Designing an antibody against a lipoyl domain

The target is a lipoyl domain-containing protein from Hyphomicrobiales, and the binder is an antibody Fv. All structures here are models, and every reported effect on binding comes from calculation rather than experiment.

Target sequence: MQTPVVLQTLGNDIEEAEVNEWLKSEGDWVTQGEVLILIATPKVSLEVEAPVTGRLVKICASAGELAAVGSTLGIIES

Starting antibody: VH: EVQLVESGGGVVQPGRSLRLSCAASGFTFSDSYAHWVRQAPGKGLEWVAVITHDGNRQYYADSVKGRFTISRDNSKSTLYLQMNNLRAEDTAVYYCARWDVYKEGNIPFVSLYFDYWGQGTLVTVSS VL: QSVLTQPPSVSAAPGQKVTISCSGSSSNIGKYTVSWYQQLPGTAPKLLIYDDDERFSGIPDRFSGSKSGTSATLGITGLQTGDEADYYCGTMDASLGAFVFGGGTKLTVL

This is the structural model for those sequences.
């Protein structure tokens, strides 16, 4: 089963932000609730957590790229 | 009222160690990224280190990397800085300061400015 | 050498206006919001301005902030002798992965 890691919200009418850092690599095992991604806006940082336990099989938005609210940042296979 | 109170400064010889503490009150300490910022006598502010609200990630300035360790105990609302192999250039007033963590929905957001500061504690590294 | 460049000092008479510049780059001021800090003699810094132009709680409106491109400016009107202090800008820097402060500006009220 494949579960997308989605950028759910950025607050303050912000519709996209930079992926600052991935804390895990493709192929890594991740646990639900574990912080996977740091997202930066000009004003704030936020932490995107793993929605499920499994293997991070794909990074869809790399560090340094812009990601829109609602977009898929990566895929976890469980 | 939000308070941050540093302690543990003093005079030490080069190569020795010192541990600083910062006691937090008036807010939920685990709703903050906690930082050390230092200021050498007559000089400007220099960011030293940060630890995330849950204590799981730490980042350091290059000037202290490998020598200093930031840690926190959220059950005691206390921030720490372990300073090893101290050098004369580490002489400074050390401040603790915070970035606020707040939630919208279930998502933690981190403000990227220092809204509250402690009074500082002086560390002097001298032969 | 500070990543953010501020003039070392500025001065003006009581009642006048002064501006303090903070010059950076696309990796810091051009990407992240700027905050400003006041340090009165012998005291800890305190937050004046965040998010480029928002005054922190209790800060009088004679303090203002602005940003254009990779430069930020702190403005102080109606100068008082109690405004004599060091002033620091600060922001994140993407290249360093860290928070950086400007070198500081000493304000003298003559």
């Amino acid at each position: 089963m494949q579960t997308p890691v989605v950028l759910q919200t950025l607050g303050n009418d912000i519709e996209e932000a930079e992926v600052n850092e991935w804390l895990k690599s493709e192929g890594d095992w991740v646990t639900q609730g574990e912080v996977l991604i740091l997202i930066a806006t000009p004003k704030v940082s936020l932490e995107v957590e793993a929605p499920v336990t499994g293997r991070l099989v794909k990074i869809c938005a790399s560090a340094g790229e812009l990601a829109a609210v609602g977009s898929t940042l990566g895929i976890i296979e469980s | 009222e939000v308070q941050l109170v540093e302690s543990g400064g003093g005079v030490v010889q080069p190569g020795r160690s010192l541990r600083l503490s910062c006691a937090a009150s008036g807010f939920t300490f685990s709703d903050s990224y906690a930082h050390w910022v230092r200021q050498a006598p007559g000089k400007g502010l220099e960011w030293v280190a940060v630890i995330t609200h849950d204590g799981n990630r730490q980042y350091y300035a290059d000037s202290v990397k490998g020598r200093f360790t930031i840690s926190r105990d959220n059950s005691k609302s206390t921030l720490y800085l372990q300073m090893n192999n101290l050098r004369a250039e580490d002489t400074a007033v050390y401040y603790c300061a915070r970035w606020d963590v707040y939630k919208e929905g279930n998502i933690p957001f981190v403000s990227l400015y220092f809204d509250y500061w402690g009074q500082g504690t002086l560390v002097t590294v001298s032969s | 050498q500070s990543v953010l460049t501020q003039p070392p000092s500025v001065s003006a008479a009581p009642g006048q206006k002064v501006t303090i510049s903070c010059s950076g780059s696309s990796s810091n001021i051009g990407k992240y919001t700027v905050s400003w800090y006041q340090q009165l003699p012998g005291t800890a810094p305190k937050l004046l301005i965040y998010d480029d132009d928002e005054r922190f709680s209790g800060i009088p409106d004679r303090f203002s902030g602005s940003k254009s491109g990779t430069s930020a400016t702190l403005g102080i009107t109606g100068l008082q002798t109690g405004d004599e202090a060091d002033y620091y800008c600060g922001t994140m820097d993407a290249s360093l992965g860290a928070f950086v402060f400007g070198g500081g500006t000493k304000l003298t009220v003559l």

Residues are numbered sequentially along each chain, not by an antibody scheme. The site on the target comprises the strand from S45 to E49, the preceding loop from T41 to V44, and a second loop from L7 to G11. Heavy-chain CDR-H3 lies along the strand, while the light chain meets target P42 and K43. Each design is compared with the parent sequence, meaning the best one so far.

Heavy-chain F109, in CDR-H3, rests against target L10, V44 and L46. Is predicted binding tighter or looser after F109H? Much looser. The model cannot place the antibody reliably, so no contacts explain why this smaller, more polar ring fares badly.

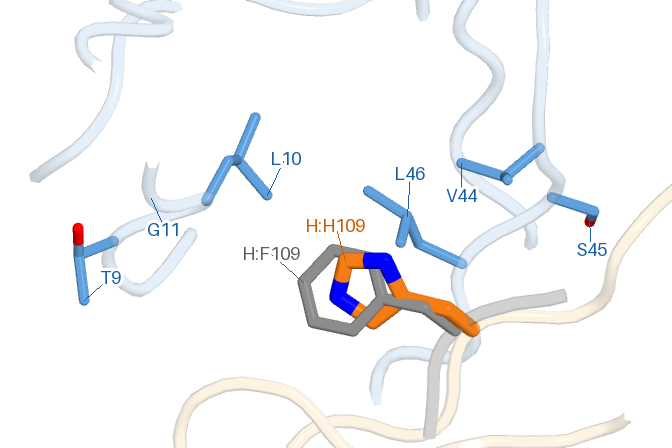
Heavy-chain F109H near target L10, V44 and L46, with the old side chain gray, the new one orange and target residues blue. Dashes in these pictures mark polar contacts in a single prediction; the text goes by what most predictions agree on, which may be fewer bonds.

Heavy-chain E104 grazes target G11, and F109 has the same hydrophobic neighbours as before. Do E104R and F109W together leave predicted affinity intact? No, it drops sharply, and the binding geometry becomes uncertain. Either the charge reversal or the larger ring could be responsible.

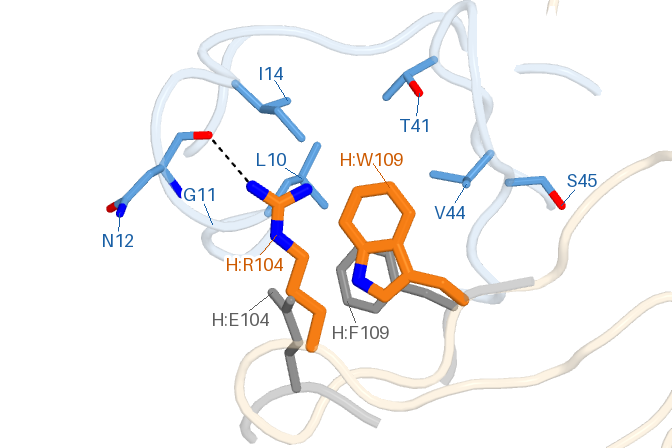
Heavy-chain E104R and F109W near target L10, G11 and V44.

Also in CDR-H3, heavy-chain Y102 brushes target V44, and L112 lies against target K43 and V44. Is there reason to worry about Y102R with L112H? No, the pair is predicted to enhance binding, and both join the parent sequence. R102 has no consistent target partner, whereas H112 contacts target V44 and S45 and hydrogen-bonds to S45, which a leucine side chain cannot do. Heavy-chain P108 also gains a backbone hydrogen bond to target E47. Firmer attachment to the strand probably helps, though this design cannot divide the credit.

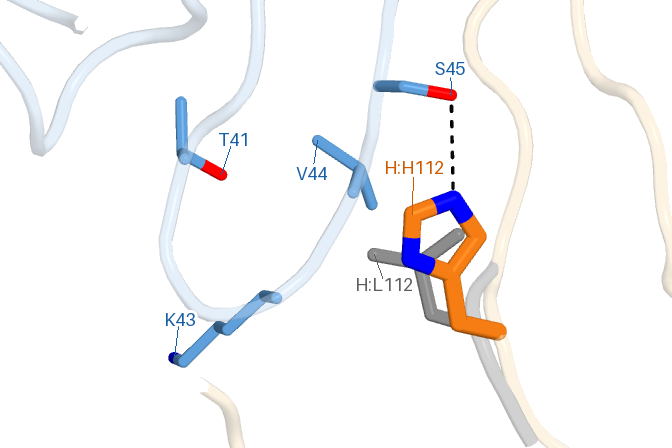
Heavy-chain L112H beside target K43, V44 and S45.

Heavy-chain S111 only skims target K43 and V44, next to the bond between H112 and target S45. Is modelled binding preserved, improved or reduced following S111P with H112L? Greatly reduced. P111 meets target V44 and L112 makes a backbone bond with target K43, but the S45 bond disappears, as does the bond from heavy-chain P108 to target E47. The loop seems to lose its hold on the strand, through either substitution or both.

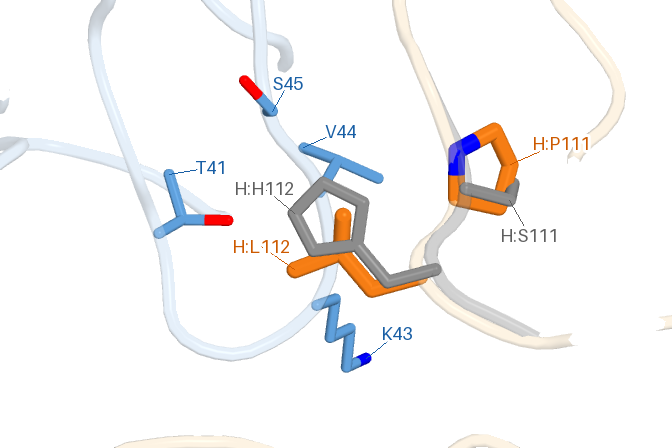
Heavy-chain S111P and H112L beside target K43, V44 and S45.

Heavy-chain I107, in CDR-H3, sits against target L46. What verdict does I107M earn? Favourable: predicted binding goes up, and M107 enters the parent sequence. Methionine keeps L46 and adds target T9 and V48, while heavy-chain D54 no longer sits close to the like-charged target E47. The long, flexible side chain probably reaches between the target's loop and strand more easily than isoleucine.

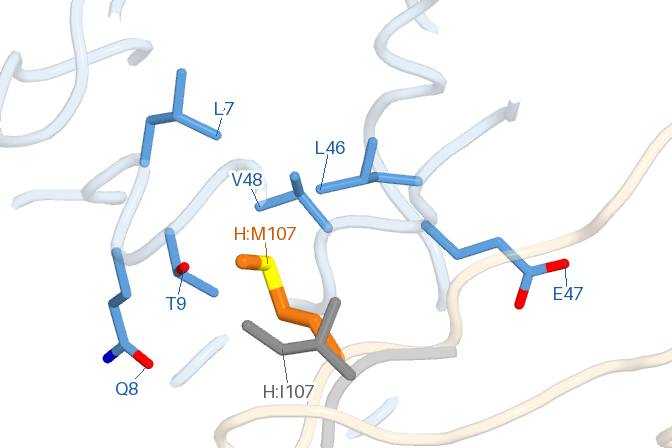
Heavy-chain I107M among target T9, L46 and V48.

Heavy-chain S111 still makes only glancing contact with target K43 and V44. Is it true that S111P alone would impair recognition? True, recognition is predicted to suffer. Proline settles against target V44, but heavy-chain M107 and F109 both lose target T9. Its rigid backbone may reshape the loop.

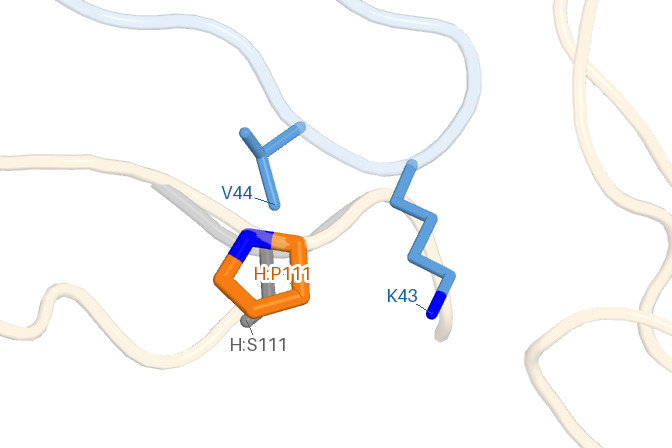
Heavy-chain S111P beside target K43 and V44.

Heavy-chain F109 now covers target T9, L10, G11 and L46. Is predicted binding tighter or looser after F109S? Neither, really, and the parent sequence stays. Serine touches only target V44, but heavy-chain M107 trades target T9 for L10, and heavy-chain P108 reaches target E49. These neighbours may compensate for the missing ring.

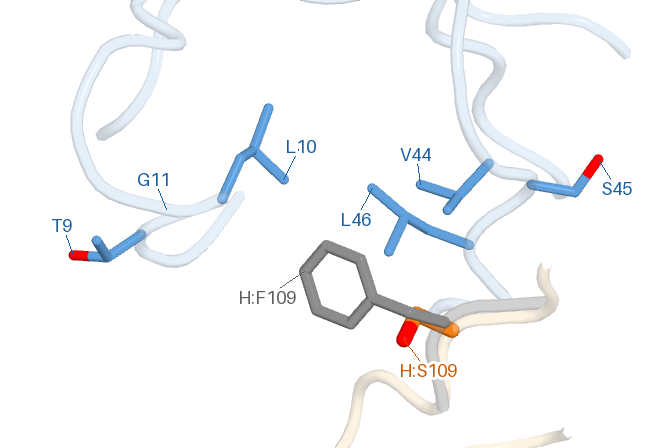
Heavy-chain F109S near target T9, L10, V44 and L46.

Heavy-chain S111 remains at the fringe of target K43 and V44. Does S111D leave computed affinity intact? No, it falls steeply. Aspartate scarcely reaches target V44 and forms no salt bridge with target K43, while heavy-chain M107 and F109 again lose target T9. Serine may support a loop shape that neither proline nor aspartate maintains, although the contacts do not explain so large a drop.

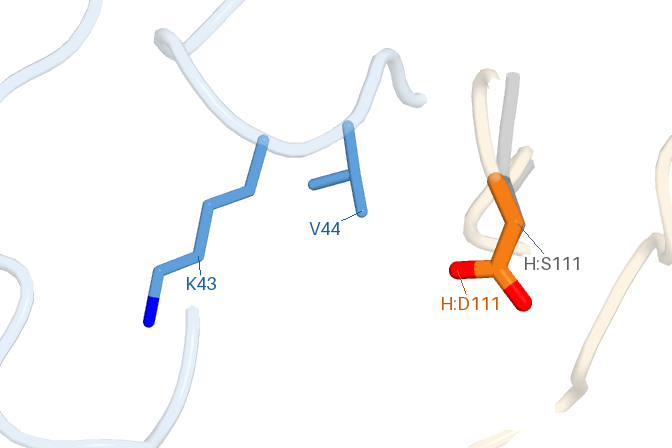
Heavy-chain S111D beside target K43 and V44.

Heavy-chain M107 contacts target T9, L46 and V48. Should M107Y be a concern? Yes, binding is predicted to worsen. Tyrosine spreads over target L7, Q8, L10, L46 and V48 and hydrogen-bonds to the backbone of V6 and Q8, and heavy-chain N106 gains bonds to target T9. However, heavy-chain P108 loses its backbone bond to target E47. The bulky ring may win its contacts at the cost of pairing with the strand.

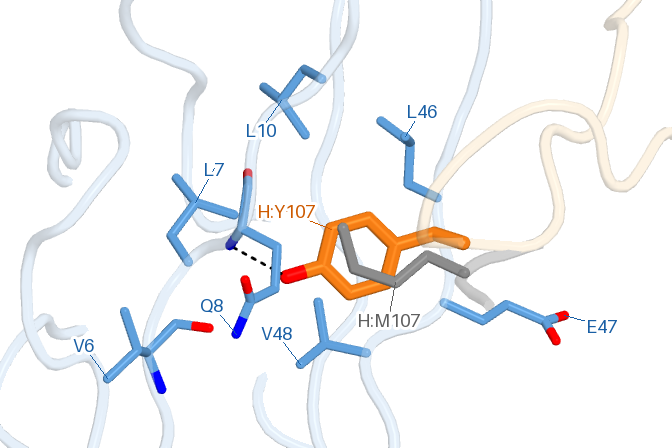
Heavy-chain M107Y among target V6, L7, Q8, L46 and V48.

The parent sequence still has heavy-chain M107 against target T9, L46 and V48. Is predicted binding preserved, improved or reduced following M107L? Reduced, by a wide margin. Leucine reaches only target Q8 and L46, the bond from heavy-chain P108 to target E47 is lost again, and heavy-chain D54 returns close to that like charge. Shape apparently matters more here than hydrophobicity alone.

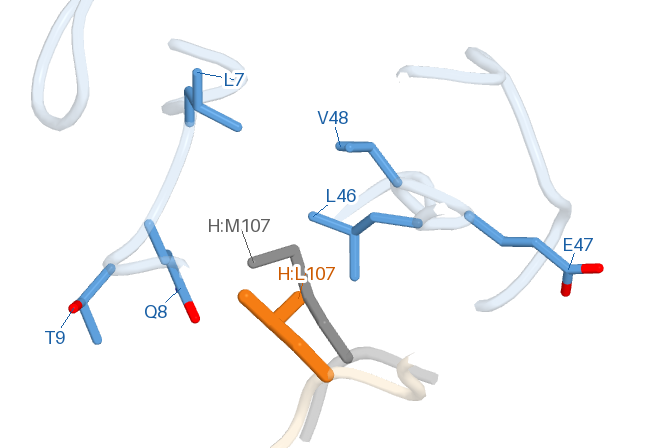
Heavy-chain M107L near target Q8, L46 and V48.

Heavy-chain M107 and F109 both lean on target T9 and L46. What is the verdict on M107T with F109D? Strongly unfavourable in the prediction, with no trustworthy arrangement of the complex. Shortening one side chain while putting a charge near target leucines is plausibly costly, but the two effects cannot be separated.

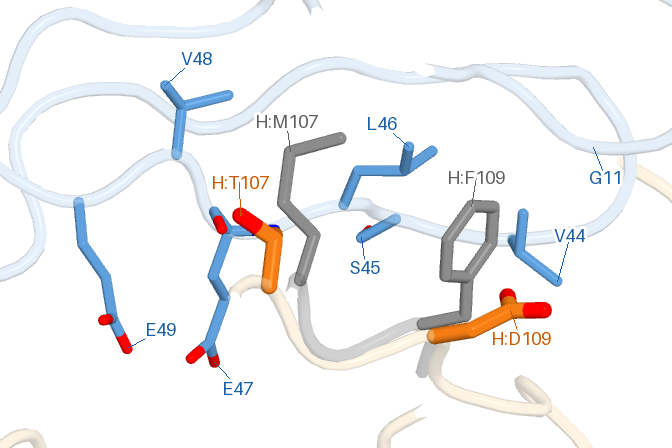
Heavy-chain M107T and F109D, overlaid on the parent's pose, near target G11, V44, L46 and V48.

Light-chain T33, in CDR-L1, hydrogen-bonds to the backbone of target P42 and nestles against P42 and K43. Is it true that T33E would impair recognition? True, and the predicted loss is severe. The model finds no dependable placement, so the cause is uncertain. Glutamate may be too long for this close approach, despite the nearby lysine.

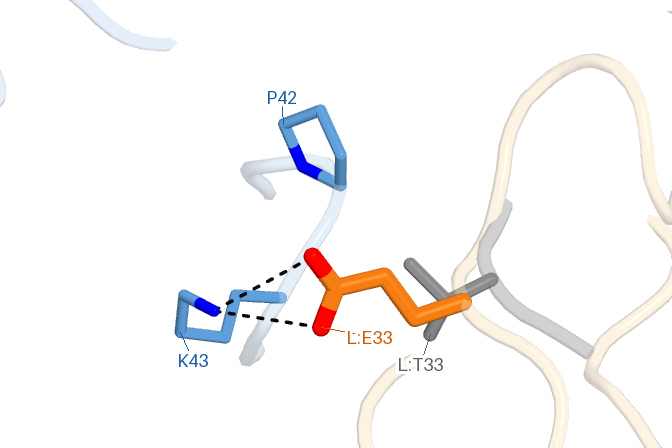
Light-chain T33E beside target P42 and K43.

Heavy-chain F109 again starts against target T9, L10, G11 and L46. Is modelled binding tighter or looser after F109L? Looser. Leucine retains only L46, heavy-chain M107 loses target T9, and heavy-chain D54 approaches target E47. Since serine is tolerated, neither size nor hydrophobicity explains this position; how the neighbours adjust may matter more.

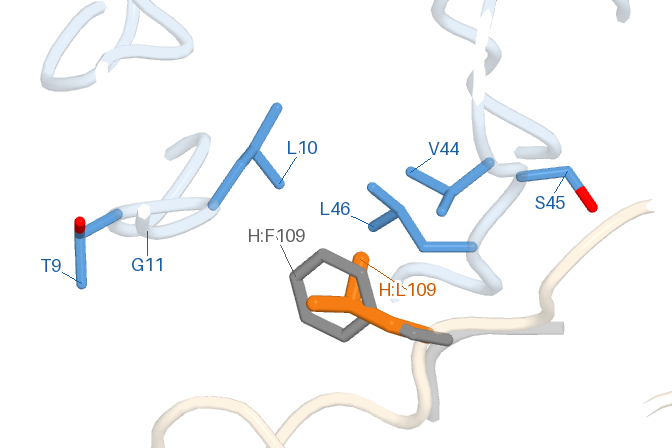
Heavy-chain F109L near target T9, L10, G11 and L46.

Heavy-chain R57, in CDR-H2, touches target L23 and forms a salt bridge with target E47, while light-chain K31 forms one with target E18. Do heavy-chain R57K and light-chain K31R together leave predicted affinity intact? No, it drops markedly. R31 keeps its partner, but K57 switches to target E21, and heavy-chain M107 loses target T9 and V48. The broken E47 bridge is a plausible cause, though neither substitution is tested alone.

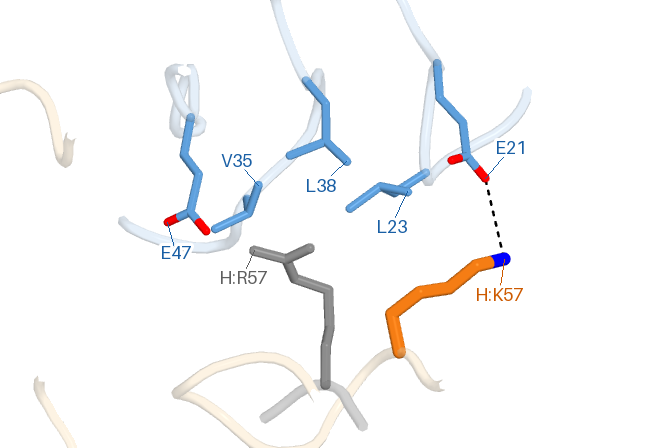
Heavy-chain R57K among target E21, L23, L38 and E47.

Heavy-chain H112 lies against target V44 and hydrogen-bonds to target S45. Is H112L alone cause for worry? Yes, binding is predicted to worsen greatly, and the antibody's position becomes doubtful. With heavy-chain R102 still present, this isolates the value of histidine in the parent sequence, probably through its bond to S45.

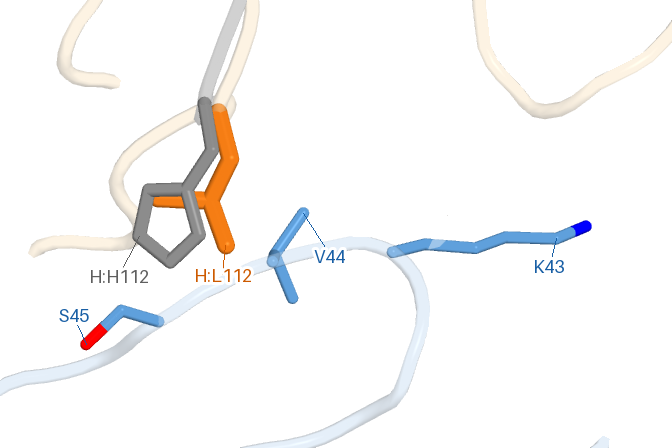
Heavy-chain H112L beside target K43, V44 and S45.

Heavy-chain P108, in CDR-H3, contacts target E47 and shares a backbone hydrogen bond with it. Is predicted binding preserved, improved or reduced following P108K? Greatly improved, and K108 joins the parent sequence. Lysine keeps the backbone bond and adds a salt bridge to target E49, while heavy-chain N106 gains bonds to the E49 backbone. Complementary charge and longer strand pairing likely outweigh the loss of the bridge between light-chain K31 and target E18.

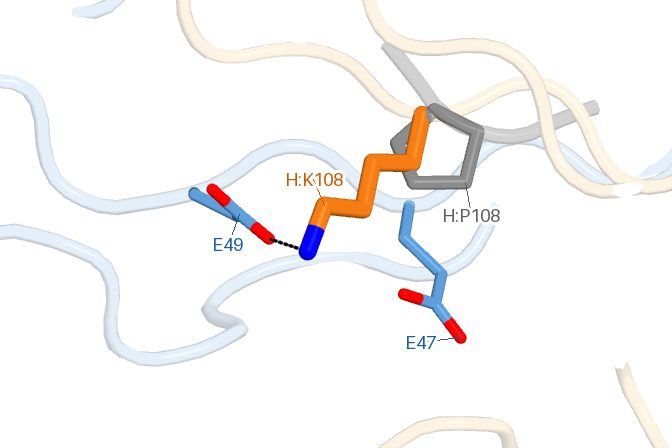
Heavy-chain P108K beside target E47 and E49.

Heavy-chain M107 now touches target L7, Q8, T9 and L46. What verdict does M107H earn? Neutral: computed binding is about flat, so methionine stays. Histidine trades target T9 for V48 and hydrogen-bonds to target Q8. Unlike tyrosine and leucine in the earlier parent, it leaves the backbone bond from heavy-chain position 108 to target E47 in place, which may be why it is tolerated.

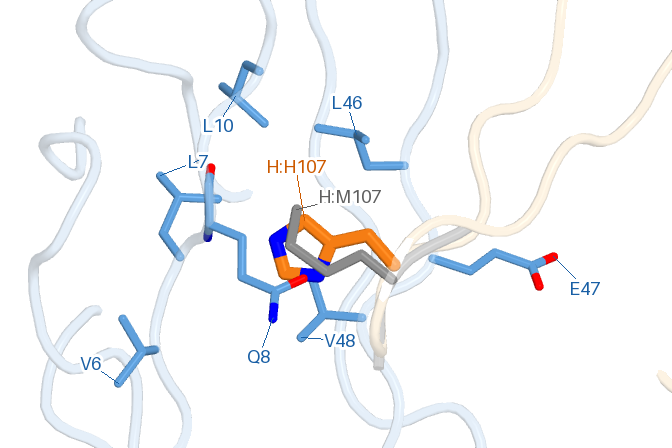
Heavy-chain M107H among target L7, Q8, L46 and V48.

The best design carries heavy-chain Y102R, I107M, P108K and L112H. It has a confidently modelled interface and is predicted to bind far better than the starting antibody.

Final antibody: VH: EVQLVESGGGVVQPGRSLRLSCAASGFTFSDSYAHWVRQAPGKGLEWVAVITHDGNRQYYADSVKGRFTISRDNSKSTLYLQMNNLRAEDTAVYYCARWDVRKEGNMKFVSHYFDYWGQGTLVTVSS VL: QSVLTQPPSVSAAPGQKVTISCSGSSSNIGKYTVSWYQQLPGTAPKLLIYDDDERFSGIPDRFSGSKSGTSATLGITGLQTGDEADYYCGTMDASLGAFVFGGGTKLTVL

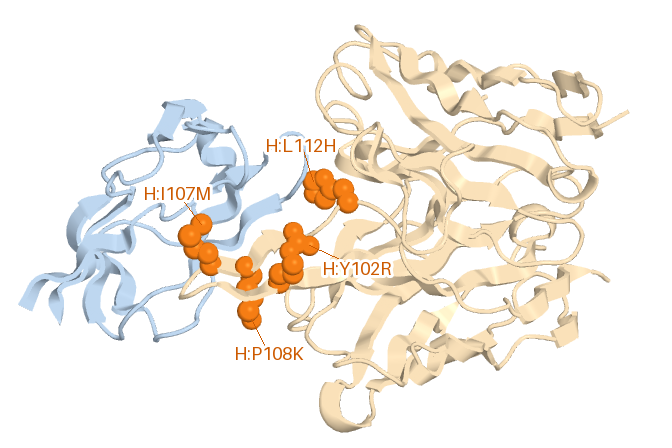
The whole final complex, with the target pale blue, the antibody pale orange and the side chains that differ from the start shown as orange spheres.

The predictions favor a CDR-H3 that pairs along the target strand, with heavy-chain V110, K108 and N106 bonding to the backbone of target S45, E47 and E49. On the heavy chain, they favor lysine at 108 facing target E49, histidine at 112 facing target S45, and methionine or histidine at 107 between target Q8 and L46. Phenylalanine at 109 covers target L10 and L46, though serine does about as well. Heavy-chain Y33, H53 and R57 supply polar and positive partners for target E47, and compact light-chain T33 holds target P42.

The predictions disfavor heavy-chain leucine at 107, 109 or 112, tyrosine at 107, histidine at 109, and proline or aspartate at 111, as well as light-chain glutamate at 33. Extra contacts elsewhere do not appear to repay a loss of pairing with the target strand.